# Reviewing a minibinder against a Thermomonas acyl carrier protein

A serine at the start of a helix distinguishes this site on the acyl carrier protein from Thermomonas. In this protein family, it is the attachment point for the phosphopantetheine arm that holds acyl chains.

Target sequence: MQTTDIFEALSALVVERYGTPATPLEPGTRQSDLAIDSILMLDLLMDIEDRFGFRFRSMELPRDPALSDLVALIESSLAAARPGH

Starting binder, 94 residues: SYTEEMYRALKQLIKVIKANAPPEEVQKALDRLVEALRKAGADEEDIEEQSEDLAKALAKAYATGIPIKDNPESVEAVGDALFNLYLIILKAAQ

In silico complex, binder last:
């Protein structure tokens, strides 16, 4: 799965859960830009696990992560999670 | 599986908290999560510490009379406690 495909899927999930933002989502869009509180962020992380078909093994995000930070986390998690069962 | 049971229990707990469910419904969901964590072999000291922290954050939030989602201080405290429970799940699932 390519980085741009991950960003598109993540962006679609964000729009599905929180609605279309006033400005287009970009890799640099941060948690604070979306006004996503800590309960909603946890909910989003669990939705990501379900949507992309993996479970996080560790949580290494900076404070106030950008969508690009989430994409990198997803990408590394998918690389570590072998396809197939 | 024990892993999926823990995740499902946490999702249900988050759901009832977001819905501003009565405290007894929230406590029931927390009890189910604690049960799932114990079945999965999560560290008992971690379970007790983090479930107590969440219970304290919830009690403080309920005392305000403001729905959790509408009070930033409640959201922060409850969210932090929920995140720490999530970290217990991640550790136990490995």
């Amino acid at each position: 799965m390519q980085t741009t495909d991950i960003f598109e899927a993540l962006s679609a999930l964000v729009v599905e859960r929180y609605g279309t933002p006033a400005t287009p989502l970009e890799p640099g869009t941060r948690q604070s830009d979306l006004a996503i509180d800590s309960i909603l962020m946890l909910d989003l992380l669990m939705d990501i696990e379900d949507r992309f078909g993996f479970r996080f093994r560790s949580m290494e995000l900076p404070r106030d992560p950008a969508l690009s930070d989430l994409v990198a986390l997803i990408e590394s998690s998918l690389a570590a999670a072998r396809p197939g069962h | 599986s024990y892993t999926e049971e823990m995740y499902r229990a946490l999702k249900q707990l988050i759901k009832v908290i977001k819905a501003n469910a009565p405290p007894e419904e929230v406590q029931k969901a927390l009890d189910r999560l604690v049960e799932a964590l114990r079945k999965a072999g999560a560290d008992e000291e971690d379970i007790e510490e983090q479930s107590e922290d969440l219970a304290k954050a919830l009690a403080k939030a309920y005392a305000t009379g403001i729905p959790i989602k509408d009070n930033p201080e409640s959201v922060e405290a409850v969210g932090d406690a929920l995140f720490n429970l999530y970290l217990i799940i991640l550790k136990a699932a490995q």

All structures and changes in binding described here came from computation, not experiment.

The serine, target S38, began a helix bearing hydrophobic I39, L42 and M46 among acidic D43, E49 and D50. Beyond it lay a target loop running from R55 to M59. The binder met this surface with its first and fourth helices. Each candidate was made from, and compared with, the best design so far.

## The fourth helix and the target's helical face

The first candidate, K11E + Y86Q, made the modelled interface deteriorate sharply and was dropped. Binder K11 had formed a salt bridge with target D50, whereas glutamate set like charges together. Binder Y86 had covered target L42, M46, E49 and M59, hydrogen bonding to E49, but glutamine kept only L42 and M59. Charge repulsion and lost ring packing were both plausible causes.

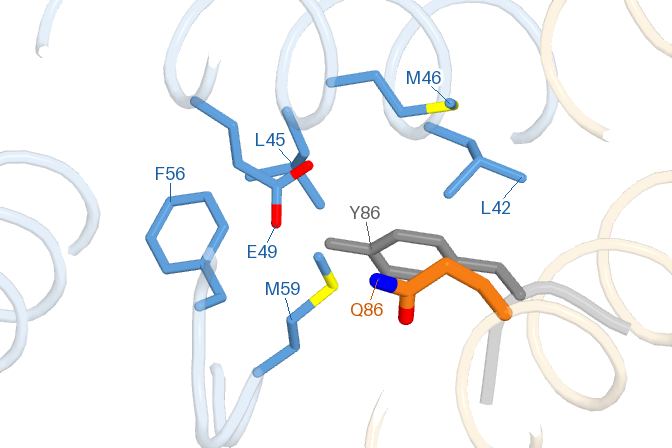
Y86Q near target L42, M46, E49 and M59, with the old side chain gray, the new one orange and target residues blue. Only one of the repeated predictions is pictured each time, with dashes for its possible hydrogen bonds; some don't hold up in repeat predictions, and the text doesn't count them.

G79V was predicted to be very harmful and was set aside. Binder G79 had only grazed target S38 and I39, and with valine the complex could not be modelled with confidence. The helices probably approached too closely here to admit a branched side chain.

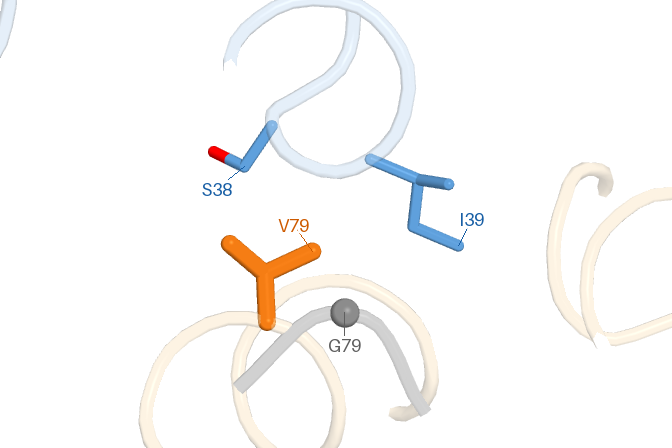
G79V beside target S38 and I39.

With I17V + V75T, the modelled interface held steady, and neither substitution was adopted. Binder position 17 stayed at the fringe of target I39. Threonine, shaped much like valine, preserved the packing of binder position 75 against target D37 and I39, although a backbone hydrogen bond to S38 disappeared.

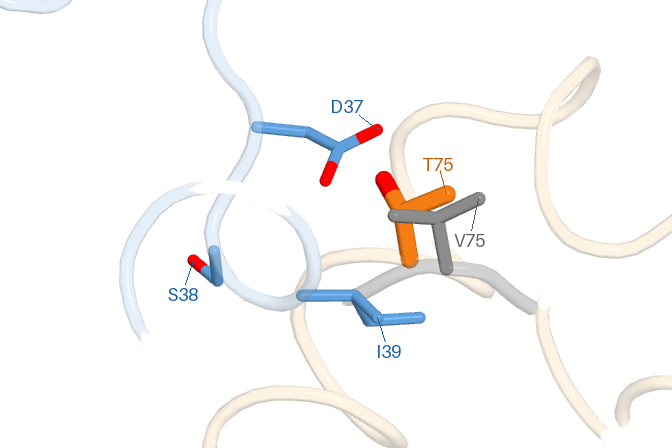
V75T with target D37, S38 and I39.

## The edges of the site

K18N was predicted to be harmless but was not kept. Binder K18 had rested against target I39 and paired with D43, while lying near the like charge of R17. Asparagine made only glancing contacts. Binder K11 switched its salt bridge from target D50 to D43, which may have compensated.

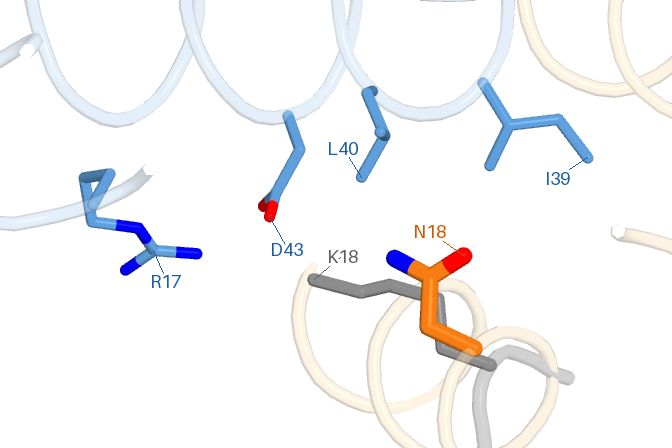
K18N among target R17, I39, L40 and D43.

E4D also left the modelled interface about the same, so glutamate stayed. The shorter aspartate lost binder E4's salt bridge with target R55, suggesting that this peripheral pair contributed little.

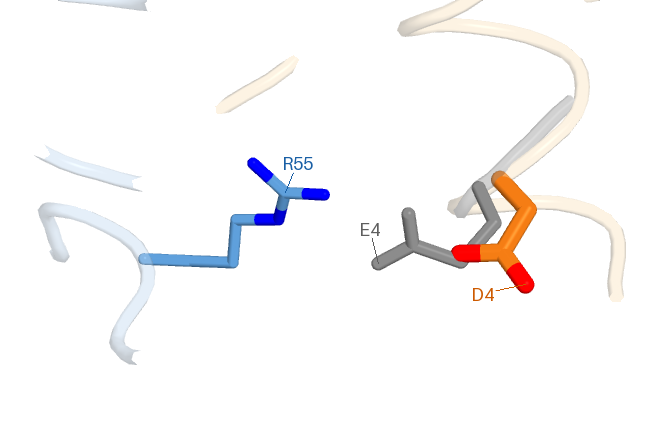
E4D opposite target R55.

Under E4W + F83R, the modelled interface deteriorated severely, and the pair was discarded. Tryptophan at binder position 4 scarcely reached target R55. Binder F83 had lain against target M59, and arginine replaced that packing with a hydrogen bond to its backbone. Since E4D had lost the salt bridge harmlessly, suspicion fell on position 83, though the tryptophan could have contributed.

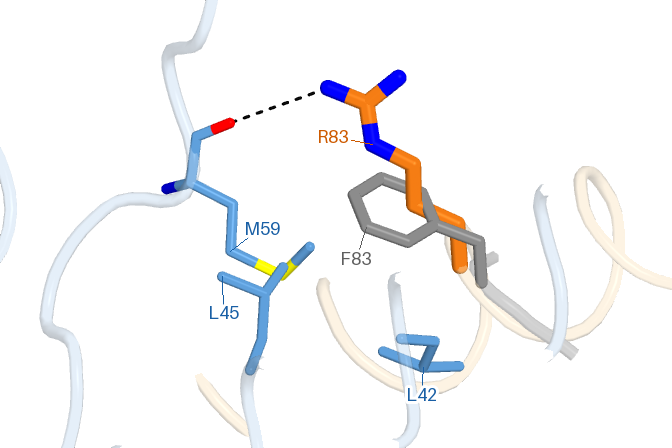
F83R near target L42, L45 and M59.

K18F + L90T was predicted to be harmful and went no further. Phenylalanine at binder position 18 gave up target I39 and D43 for L40. At binder position 90, the smaller, polar threonine retained little of leucine's contact with target F56, and binder Q94 no longer packed against target R57. Looser packing along that loop was a possible cause, but the substitutions were not separated.

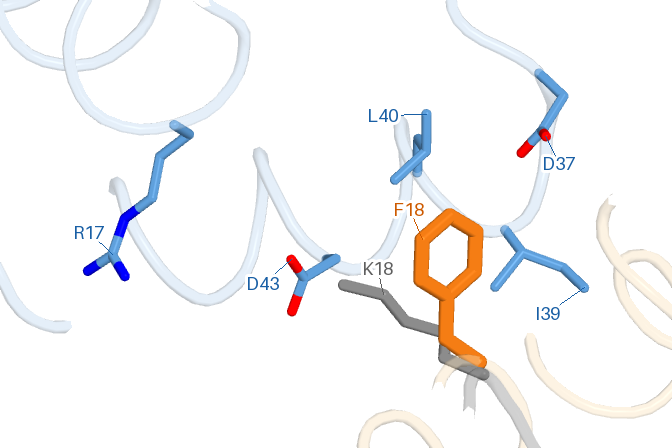
K18F with target R17, D37, I39, L40 and D43.

For I68V, the prediction was essentially unchanged, and isoleucine remained. Both side chains at this binder loop position merely brushed target I39, so removing a methyl group had little packing to disturb.

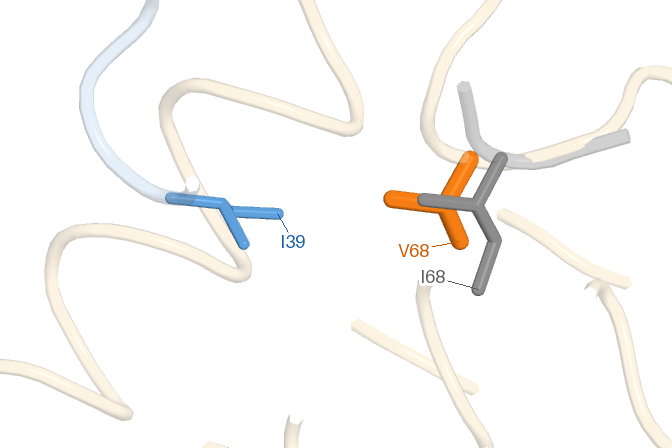
I68V beside target I39.

## The fourth helix and the target's loop

The modelled interface deteriorated with V75I + F83L, which was not retained. Isoleucine kept binder V75's contacts with target D37, S38 and I39. Leucine at binder position 83, however, lost target M59 and only skimmed L42. This again hinted that M59 needed the phenylalanine's reach, although position 83 was never changed alone.

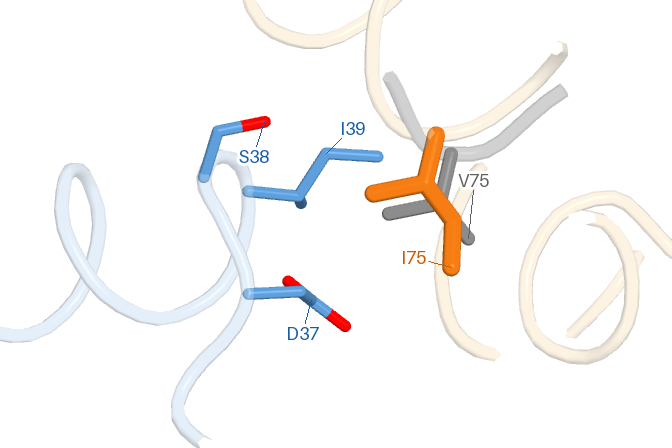
V75I against target D37, S38 and I39.

L90Y was predicted to be strongly harmful, so leucine stayed. Tyrosine kept contact with target F56 and added R57, but binder Q94 lost both its packing and its hydrogen bond there. Farther away, binder K18 lost target I39. The bulky ring may have shifted the binder out of its fit.

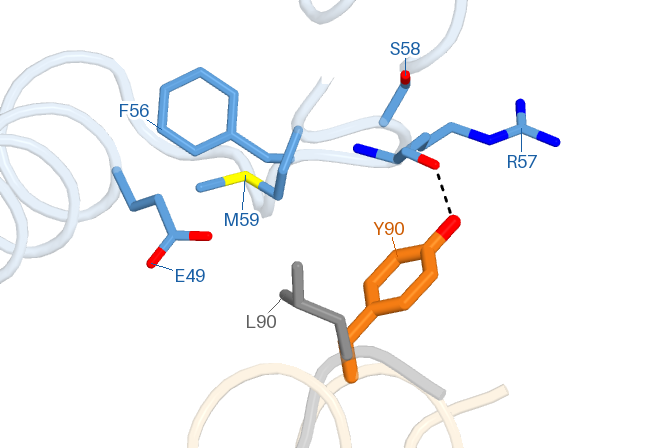
L90Y beside target F56, R57, S58 and M59.

Q94N was harmless in the model and was not carried forward. The shorter amide at the binder's end still lay against target R57 but no longer hydrogen bonded to its backbone. That bond appeared dispensable, so its loss alone was unlikely to explain L90Y.

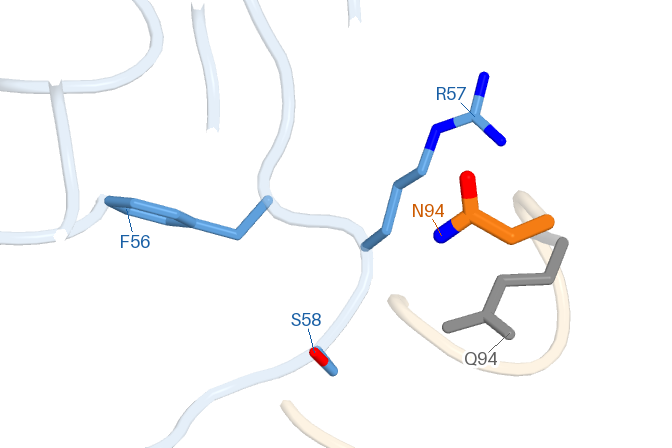
Q94N near target F56, R57 and S58.

## The hydrophobic patch and its borders

With Y86F, the modelled interface improved, and this candidate became the best design so far. The binder's ring stayed against target L42 and M46, while losing M59 and both its packing and hydrogen bond with E49. Binder E4's salt bridge with target R55 also went, as did the proximity of binder K18 to target R17. The contacts did not readily explain the gain, but a wholly nonpolar ring may have suited this patch better than one with a hydroxyl to bury.

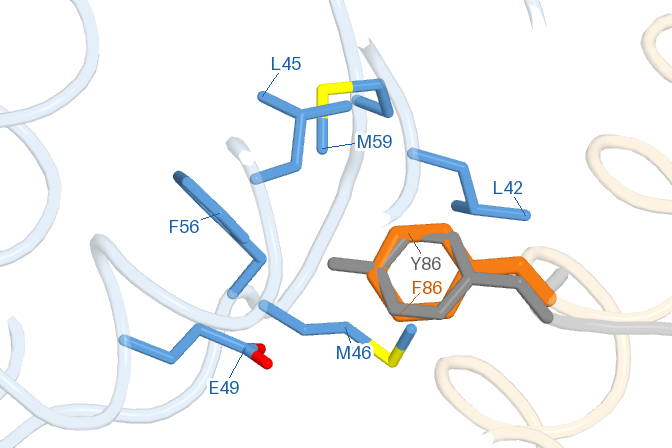
Y86F among target L42, M46, E49, F56 and M59.

K18L, made on that new background, was predicted to be harmless and was not adopted. Leucine maintained contact with target I39 but could not form a salt bridge with D43. Together with K18N, this suggested that binder position 18 did not need a positive charge.

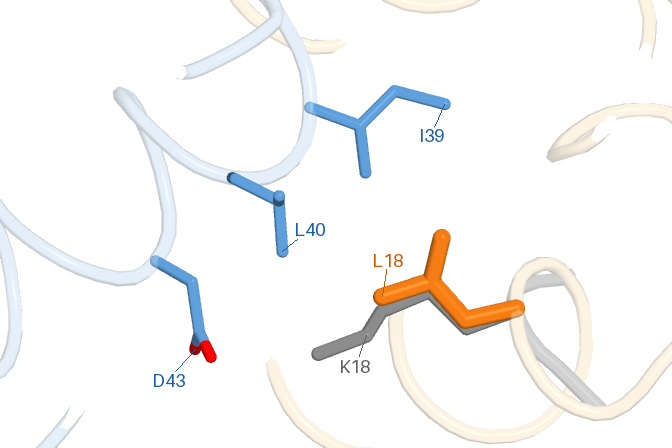
K18L with target I39, L40 and D43.

F86M caused the modelled interface to deteriorate, and phenylalanine was kept. The binder's methionine held target L42 but exchanged M46 for M59. Hydrophobicity alone seemed insufficient: both aromatic residues at this position had reached target M46, whereas the flexible methionine and glutamine had not.

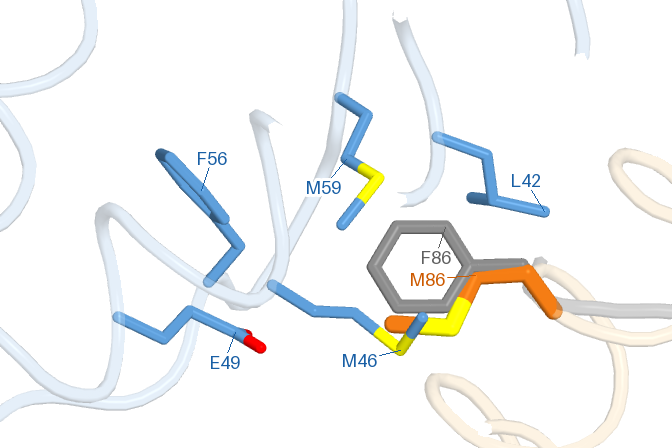
F86M near target L42, M46, F56 and M59.

K69R + L90I was predicted to be helpful, and both substitutions joined the best design so far. Binder K69 had made no persistent target contact, while arginine formed a salt bridge with target D37 and lay against L40. At binder position 90, isoleucine kept leucine's contacts with target F56 and M59 and added R57. Nearby, binder F86 gained target F56, and binder L87 gained target M59. The new ion pair, the closer loop packing or both could have been responsible.

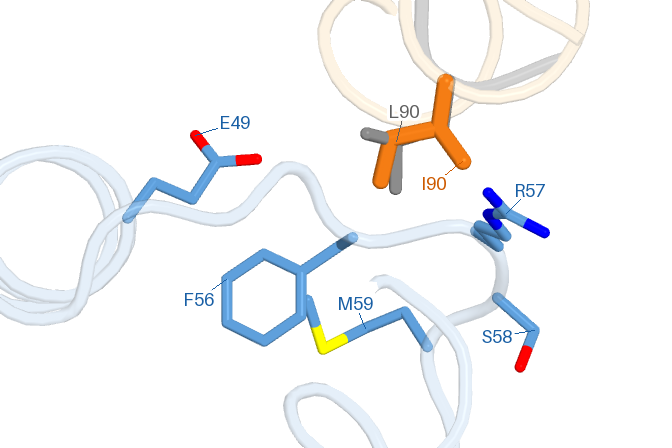
L90I alongside target F56, R57, S58 and M59.

I17S + Q94E was harmful in the prediction and was dropped. Serine lost binder I17's light contact with target I39. Glutamate at binder position 94 hardly met target R57, despite their opposite charges. Binder R69 also lost target D37 and L40, so the effect extended beyond the substituted positions and could not be assigned to either.

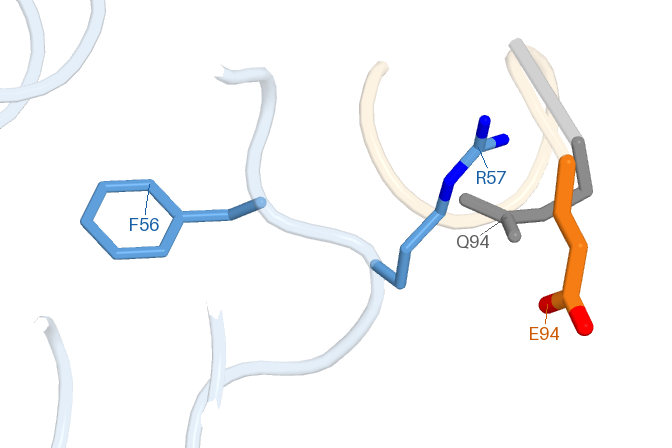
Q94E near target F56 and R57.

## The interface as a whole

The best design overall carried K69R + Y86F + L90I. Its interface was modelled with confidence and was predicted to improve on the starting one.

Final binder: SYTEEMYRALKQLIKVIKANAPPEEVQKALDRLVEALRKAGADEEDIEEQSEDLAKALAKAYATGIPIRDNPESVEAVGDALFNLFLIIIKAAQ

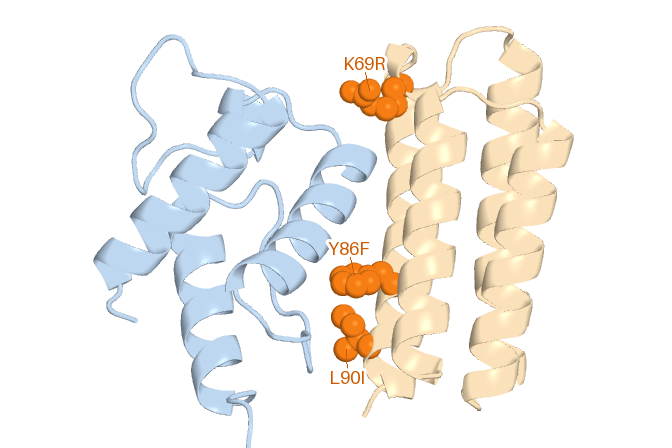
The final complex, with the target pale blue, the binder pale orange and side chains that differ from the start shown as orange spheres.

The predictions favored a continuous nonpolar surface over target I39, L42, M46, F56 and M59. The clearest preferences in the binder were phenylalanine at 86, against target L42, M46 and F56, and glycine at 79, beside target S38 and I39. Combined substitutions also supported phenylalanine at 83 and a medium-sized aliphatic residue at 90, facing the target's loop. Binder Y7, L10, I14, V78 and L87 supplied further packing but were never varied.

Around that core, the favored design placed binder K11 opposite target D50 and binder R69 opposite target D37, though neither was tested alone. Polar contacts from binder positions 4, 18 and 94 could each be lost at little predicted cost. The models argued against added bulk at 79, a large ring at 90 and a flexible chain at 86. Less certainly, they disfavored an acid facing target D50 and any substitution that uncovered target M59.